# Editing a minibinder against mannose-1-phosphate guanylyltransferase

The target is mannose-1-phosphate guanylyltransferase from Syntrophobacterales.

Target sequence: MNVVIMAGGSGTRFWPLSREKRPKQFLDIIGDRPMIFQTYERIRPLASDKDIYVVVGQNHEEETRKIFSSTGVSIVVEPFGRNTAPCIGLAALIISSHDQDEPVVILPADHYIVKPDVFRQDILKALKVASEEDCIVTLGILPTRPETGYGYIEREERDLGVPGLYRVKMFVEKPDIETAKRYLESGRFFWNAGIFIAKPSVLLKEFEKYMPSFYRGLLELKAHIGKPSFDRVLRRVYEDVENISFDYAIMEKTDRPVYVVASDCGWSDVGSWYSLYELRAVDEASKEGNVVDGDGAFFHSRRCFVMNRSGRWIALLGLEGVLVVDTPDALLVARLEDHQKVREITDFLKREGMDHLR

Starting binder: MTKREIAWSYRSAVAKLFREFSALKKLGKVEEAEKVLKIMEKLVEEGKENNPYYEEMKETVEEVKEKLKKMKEER

A model of the two together, with the target as the first chain:
């Protein structure tokens, strides 16, 4: 099997810890390793390092190579980000150039999985289907709430004679709250986690059909693999390619068979400081609900979260529901409930030209 | 099982029971739907310690209670 870990994306939601030059997947915000490395560790029992590819933007190449320096994984460098569709197409081309067509498991680099053994079992089920048929398989996360920030996957009514394996009826964009409630009640909708499994040849055929200009660019690029000219040709291809997700470009349009494996692996997109607090509090919170990472203490405080990367000691006195994120050059103090408003701060920094803090 | 896996398992179980309740409601099976609610209430109480999903699970139970009440009124 082959694995692609997609290291693209910008994570302003974890500002000031995350920056444009160091997005969420490179942070060790849960556990003791960067999230991108945890993604590798989670899948590594199923694949050899030589068959694992980490796709990363040029501005993150050095950090990525450092993180993976003790491994045999391949680092694939994009000149800049064009969303997930070009990322997947580039990886599929490179994998196909090695005279193999074993299925590729495509993983986002910035997700957390509570139950890794369940996740691997779900991946193995998907791999079996993708190896036996020219199809695309996805994981469908069993919803626990009527979330409006995720896309959904509608399954067909009947399973395929394998429990938890269904044909996909459609992919659905982020719904309003009333629609999300109906999806949850129906039992036929899953969260779309952006995890896809297919043969490289199947992926390339979909790009030929739905992104033909990009596909022609990939064919040109193929002749340059392993040559000094590769980066120049790749940059030209990327300058012309649409900035588009794989979901929108392919999955919502394809007439190829698409299947979904129902998954209860404890998937979380770790989408905010609040969701991170929830995940960490289970194991790390005091009786008062306080969590500290780094040097600090709490006095007459409850349900507070301190992320300390500054080297100073931090004390919270008489506070409730407060987030403190301290870095060498920026300090955030906020109510946990206002976690979604962190974007307003990063927007301000951009408007004011404070690039050293972005 | 870790504490995080345990907390998630309670969350997942409540969500599964909500789906079962919804199916029973569609079929008009009031007595079976009521049994599902009782199980949900027990799980939320058992799983409340060190569980960041406790409020979410409670909200789900309250929603089921309201729907069950309407279901009985339409009977």

All structures and binding effects here are predictions, so they may be mistaken.

## 1. What does F18Y do in the binder's first helix?

Predicted binding is reduced, so the starting design remains the parent, the best design so far. Tyr18 keeps the phenylalanine's packing against target Leu184 and Glu185 and adds a hydrogen bond to Glu185. Binder Arg4 loses contact with target Leu279, which may offset that gain.

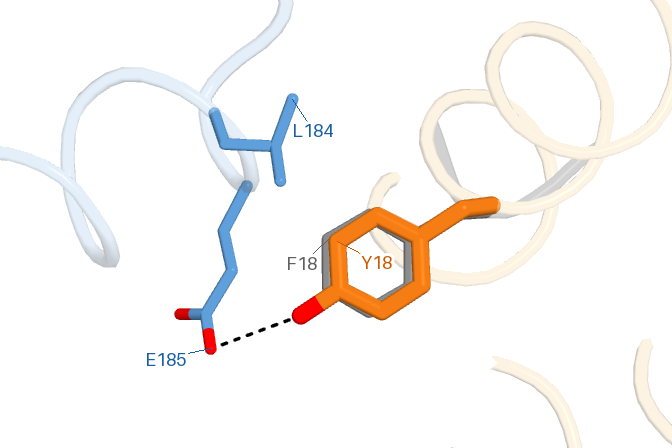
F18Y near target Leu184 and Glu185, with the old side chain gray, the new one orange and target residues blue. In every panel, a dashed line is a polar contact in that particular model; a bond that most other predictions lack is treated as absent in the text.

## 2. How does W8Y fare in the same helix?

It comes out ahead in the prediction and is carried forward. Trp8 lies against target Val114 and Gly266, whereas Tyr8 meets Lys115, Asp264 and Gly266 and hydrogen-bonds to Asp264. A smaller ring bearing a hydroxyl probably suits this partly charged patch.

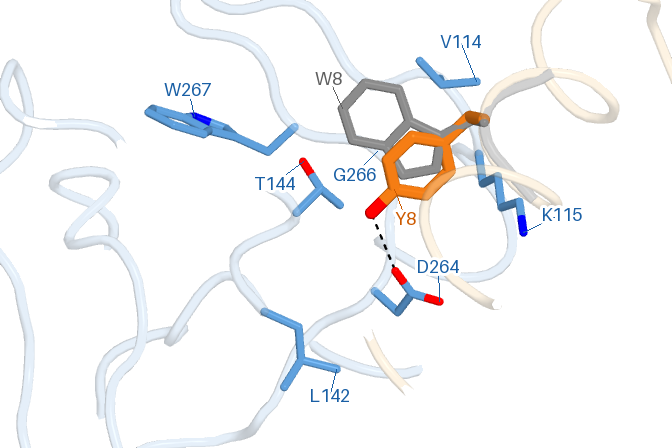
W8Y among target residues including Val114, Lys115, Asp264 and Gly266.

## 3. What follows from T60K in helix 3?

Predicted binding is greatly reduced, and the parent stays. Binder Thr60 has no lasting target contact, and with lysine the binder cannot be placed reliably. A longer, positive side chain may be unwelcome near target Arg145.

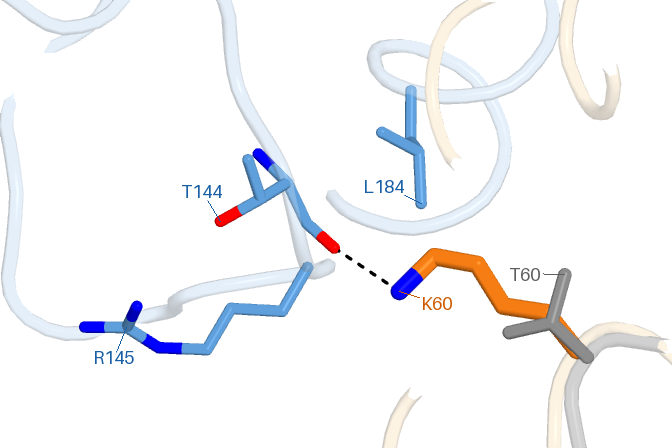
T60K with target Thr144, Arg145 and Leu184.

## 4. What is the effect of A7Y in helix 1?

The design falls behind in the prediction and is dropped. Alanine and tyrosine both rest against target Val282, so the ring adds bulk without finding a new partner.

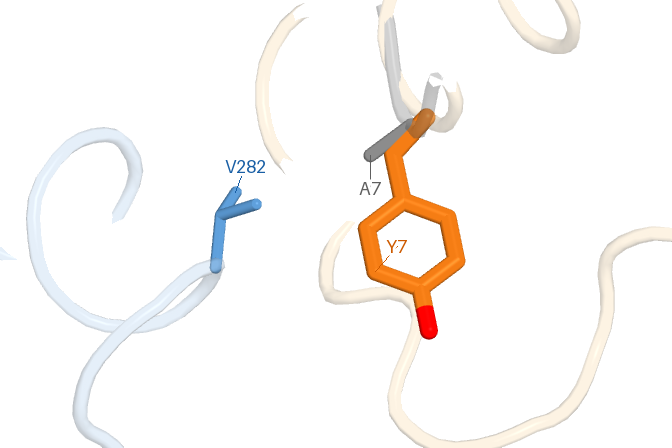
A7Y beside target Val282.

## 5. How does F18Y behave now that the binder has Tyr8?

Again predicted binding is reduced, and the edit is set aside. Packing against target Leu184 and Glu185 persists and the hydrogen bond to Glu185 reappears, so these contacts do not explain the loss.

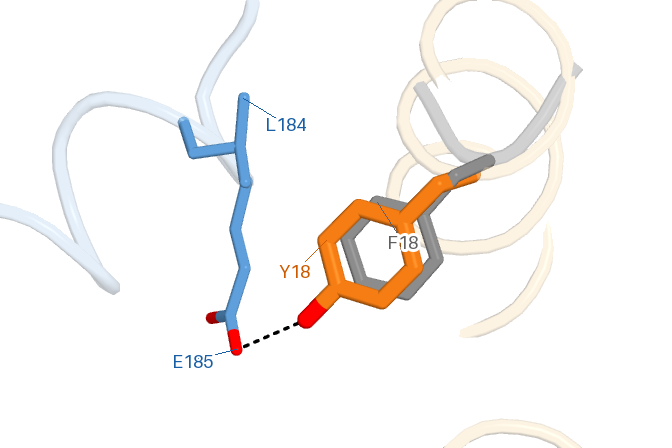
F18Y beside target Leu184 and Glu185.

## 6. What happens when F18Y, S22F and T60K are combined?

The prediction puts this design far behind the parent, which stays. Binder Phe18 and Ser22 originally touch target Glu185, but the variant has no dependable binding position. T60K did similar harm alone in step 3, making it the likeliest cause.

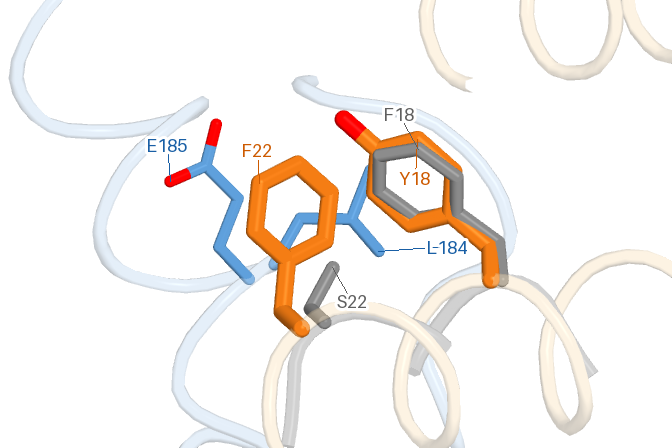
F18Y and S22F with target Leu184 and Glu185.

## 7. How do R4W, E5Y and A15F fare in helix 1?

Predicted binding drops sharply, and none is kept. In the parent, Arg4 hydrogen-bonds to target Tyr112 and the Leu279 backbone and forms a salt bridge with Asp283. Binder Glu5 touches target Val114, and binder Ala15 touches target Thr144. With the aromatic replacements, no reliable complex emerges. Lost polar bonds or crowding could be responsible.

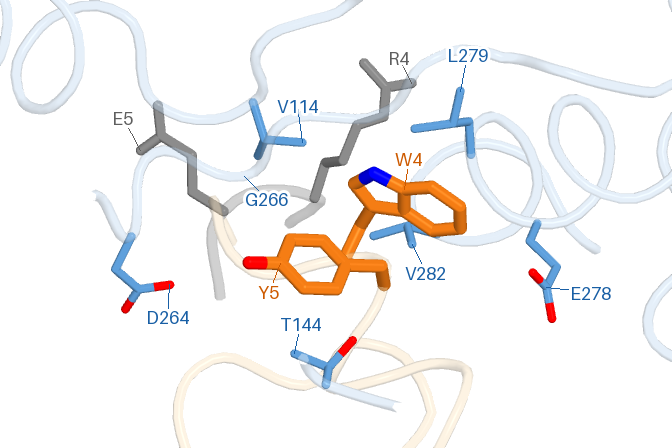
R4W and E5Y with target residues including Val114, Leu279 and Val282.

## 8. What does S12K do in helix 1?

It greatly reduces predicted binding and is discarded. Binder Ser12 hydrogen-bonds to target Asp264, while lysine leaves the binder's placement uncertain. Although lysine could pair with aspartate, it may be too long here, or repelled by target Lys115.

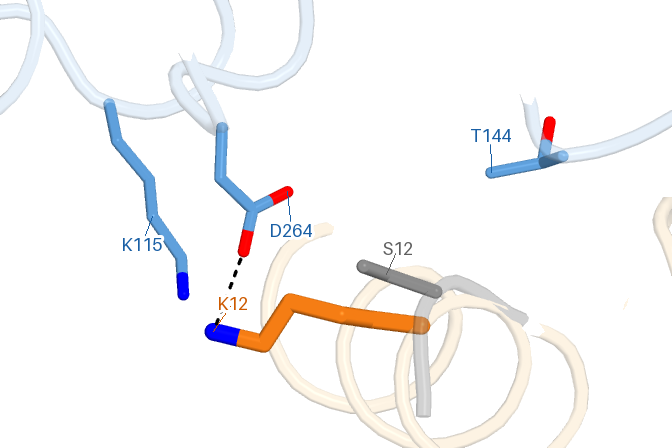
S12K with target Lys115, Thr144 and Asp264.

## 9. What comes of S9N, F18Y and G47A together?

Predicted binding is improved, and all three enter the parent. Asn9 keeps the serine's hydrogen bond to target Lys115, which binder Glu5 now also touches. Tyr18 adds its bond to target Glu185, and binder position 47 still has no steady target contact, though alanine may stabilize helix 2. Since F18Y alone fell behind, the other edits probably matter, but neither is isolated.

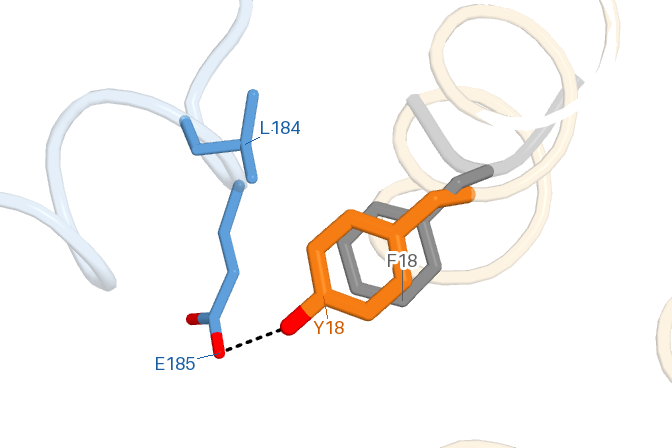
F18Y next to target Leu184 and Glu185.

## 10. How does R19V in helix 1 compare with the parent?

It comes out ahead in the prediction and becomes the new parent. Val19 gives up the arginine's hydrogen bond to the backbone of target Pro143 but still sits against Gly187. A compact nonpolar group may cover this spot at less cost than pinning down a flexible, charged one.

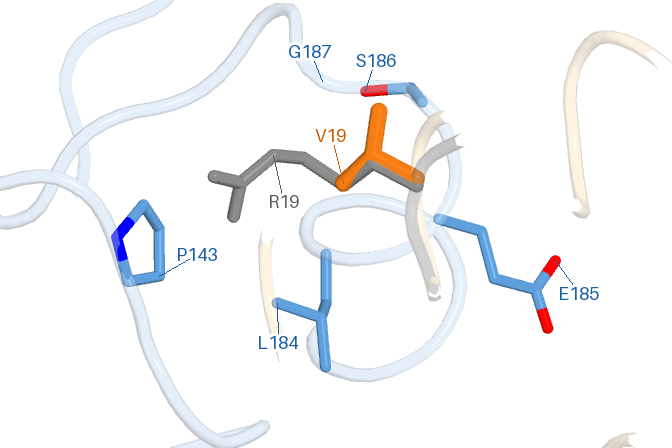
R19V with target Pro143 and Leu184 through Gly187.

## 11. What do E5H, R11K and P52T do together?

They reduce predicted binding and are dropped. His5 retains target Lys115 but loses Val114. Lys11 stops packing against target Arg145 while remaining near its positive charge. In the binder's loop, Thr52 trades packing against target Glu278 for a bond to its backbone and contact with Ala281. Lost packing may matter, but no single edit can be blamed.

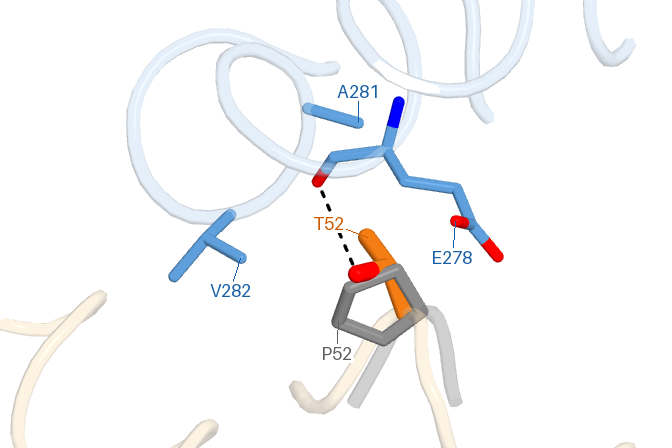
P52T with target Glu278, Ala281 and Val282.

## 12. What does S22F do alone in helix 1?

Predicted binding is essentially unchanged, so the parent keeps Ser22. Either side chain touches target Glu185, but with phenylalanine, binder Tyr18 and Lys67 lose their polar bonds to it. A hydrogen bond gained between binder Arg11 and target Thr144 may compensate.

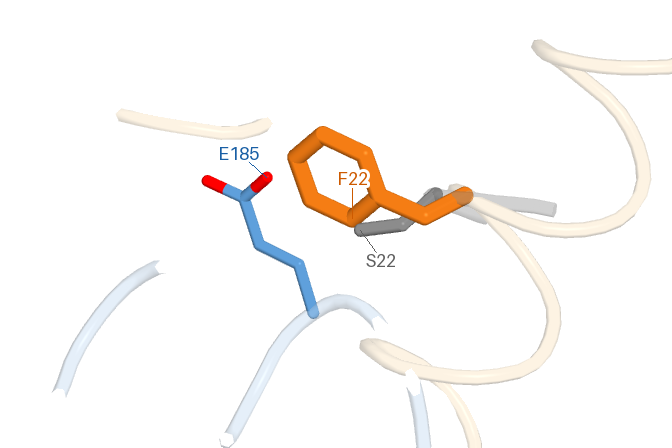
S22F beside target Glu185.

## 13. How do N9E, P52F and E74S fare?

This combination lands behind in the prediction and is not kept. Glu9 replaces a hydrogen bond to target Lys115 with a salt bridge, while Phe52 holds target Val282 but loses Glu278. Binder position 74, in helix 3, has no steady partner either way. Binder Arg4, Glu5 and Arg11 also lose some packing, perhaps outweighing the added charge pairing.

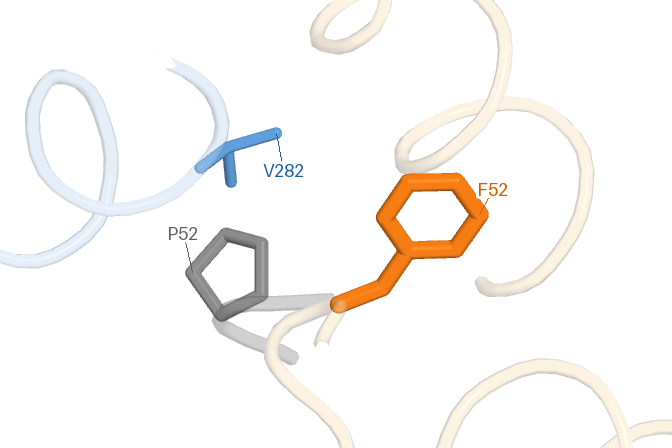
P52F near target Val282, with the old binder overlaid on the new pose.

## 14. What follows from K3Q, R4P and N9H in helix 1?

Predicted binding is greatly reduced, and the parent stands. Binder position 3 only grazes the target before and after. Pro4 touches target Val282 and Asp283 without the arginine's hydrogen bonds or salt bridge, and His9 loses the bond to target Lys115. Removing these polar anchors plausibly explains the drop.

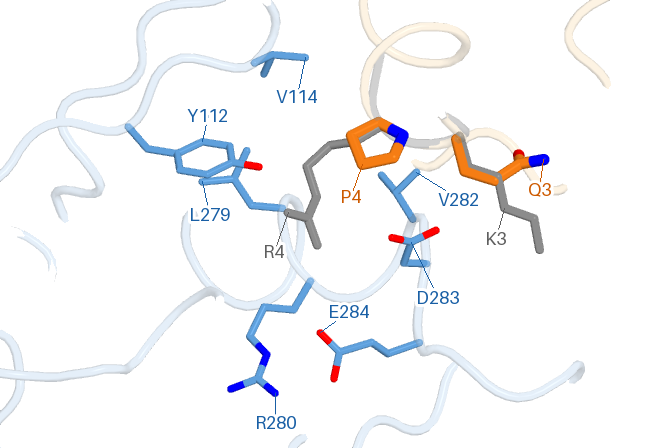
R4P and K3Q with target residues including Tyr112, Leu279, Val282 and Asp283.

## 15. What is the effect of L27E, late in helix 1?

The prediction is about level, so the parent stays. Neither leucine nor glutamate engages the target steadily. Binder Arg4 shifts contacts, losing target Val114 and gaining others, including a salt bridge to Glu284, with no evident net benefit.

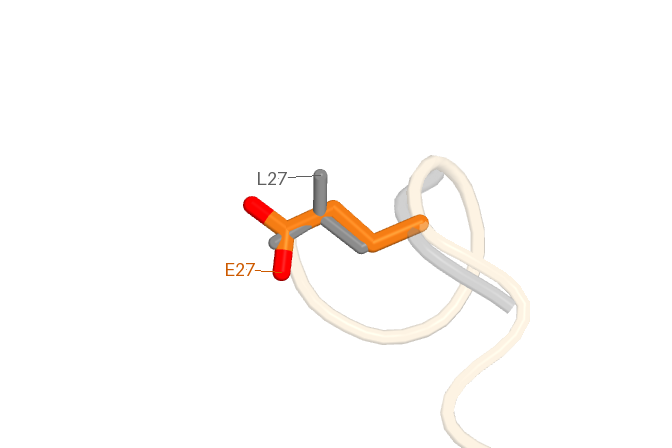
L27E, with no target residue close enough to draw.

## 16. What happens with R4K, R11D and V19H in helix 1?

The design comes out far behind in the prediction and is discarded. The binder sits differently: Lys4 holds none of the arginine's partners, Asp11 leaves target Thr144 and Arg145 for Arg44, Ser48 and Asp49, and His19 moves from target Gly187 to Gly72. These new contacts apparently cannot replace the original interface.

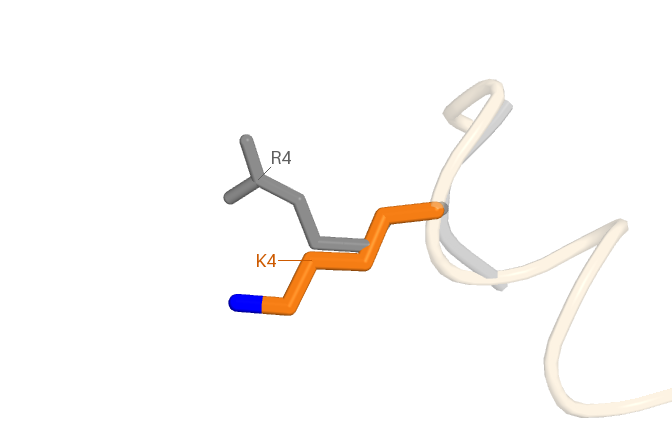
R4K, with the old binder overlaid on the new pose and no target residue near enough to draw.

## 17. How does E20A fare in helix 1?

Predicted binding is reduced, and the edit is dropped. Neither side chain has a lasting target contact. Binder Arg4 swaps packing against target Val114 and Leu279 for Val282 and Asp283, but the contacts offer no direct explanation.

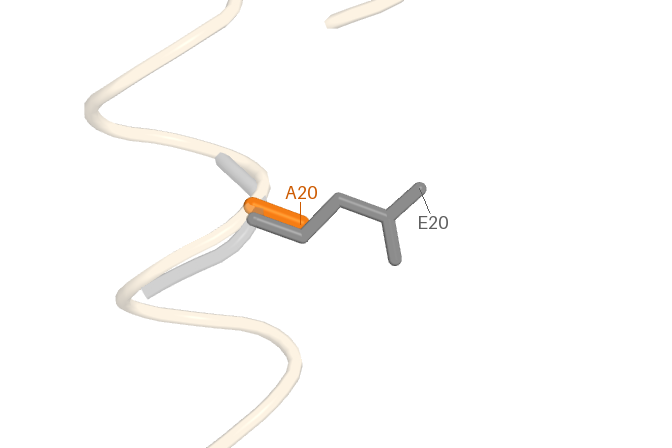
E20A, with no target residue within drawing range.

## What does this target want from a binder?

The best design comes from step 10 and carries W8Y, S9N, F18Y, R19V and G47A. Its predicted binding is greatly improved over the start.

Final binder: MTKREIAYNYRSAVAKLYVEFSALKKLGKVEEAEKVLKIMEKLVEEAKENNPYYEEMKETVEEVKEKLKKMKEER

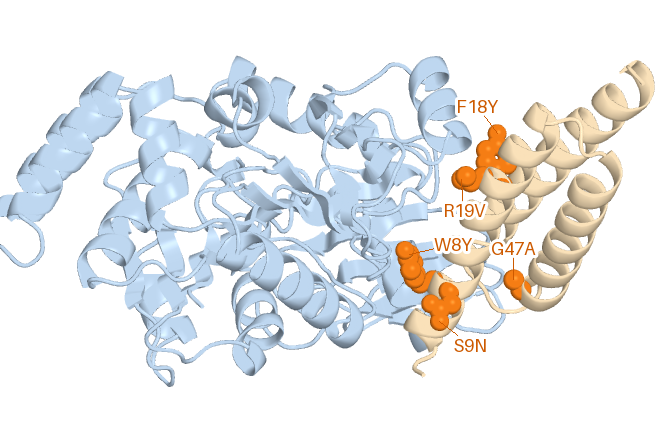
The final complex, with the target pale blue, the binder pale orange and side chains that differ from the start as orange spheres.

The predictions favor an interface carried by the binder's first helix. Arginine at position 4 combines packing with polar bonds to target Tyr112, Leu279 and Asp283. Every design replacing it falls far behind, though always with other edits present. Around target Lys115 and Asp264, the favored side chains are neutral hydrogen bonders: tyrosine at 8, serine at 12, and asparagine or serine at 9. Binder Lys16 adds a salt bridge to Asp264.

Compact binder residues suit the remaining packing sites: Ala7 and Pro52 against target Val282, and Val19 against target Gly187. An aromatic ring at 18 covers target Leu184 and Glu185, although tyrosine comes out ahead only alongside S9N and G47A.

The predictions disfavor lysine at binder positions 12 and 60, tyrosine at 7 and alanine at 20. An added hydrogen bond or salt bridge does not by itself ensure better predicted binding, especially when existing packing is lost.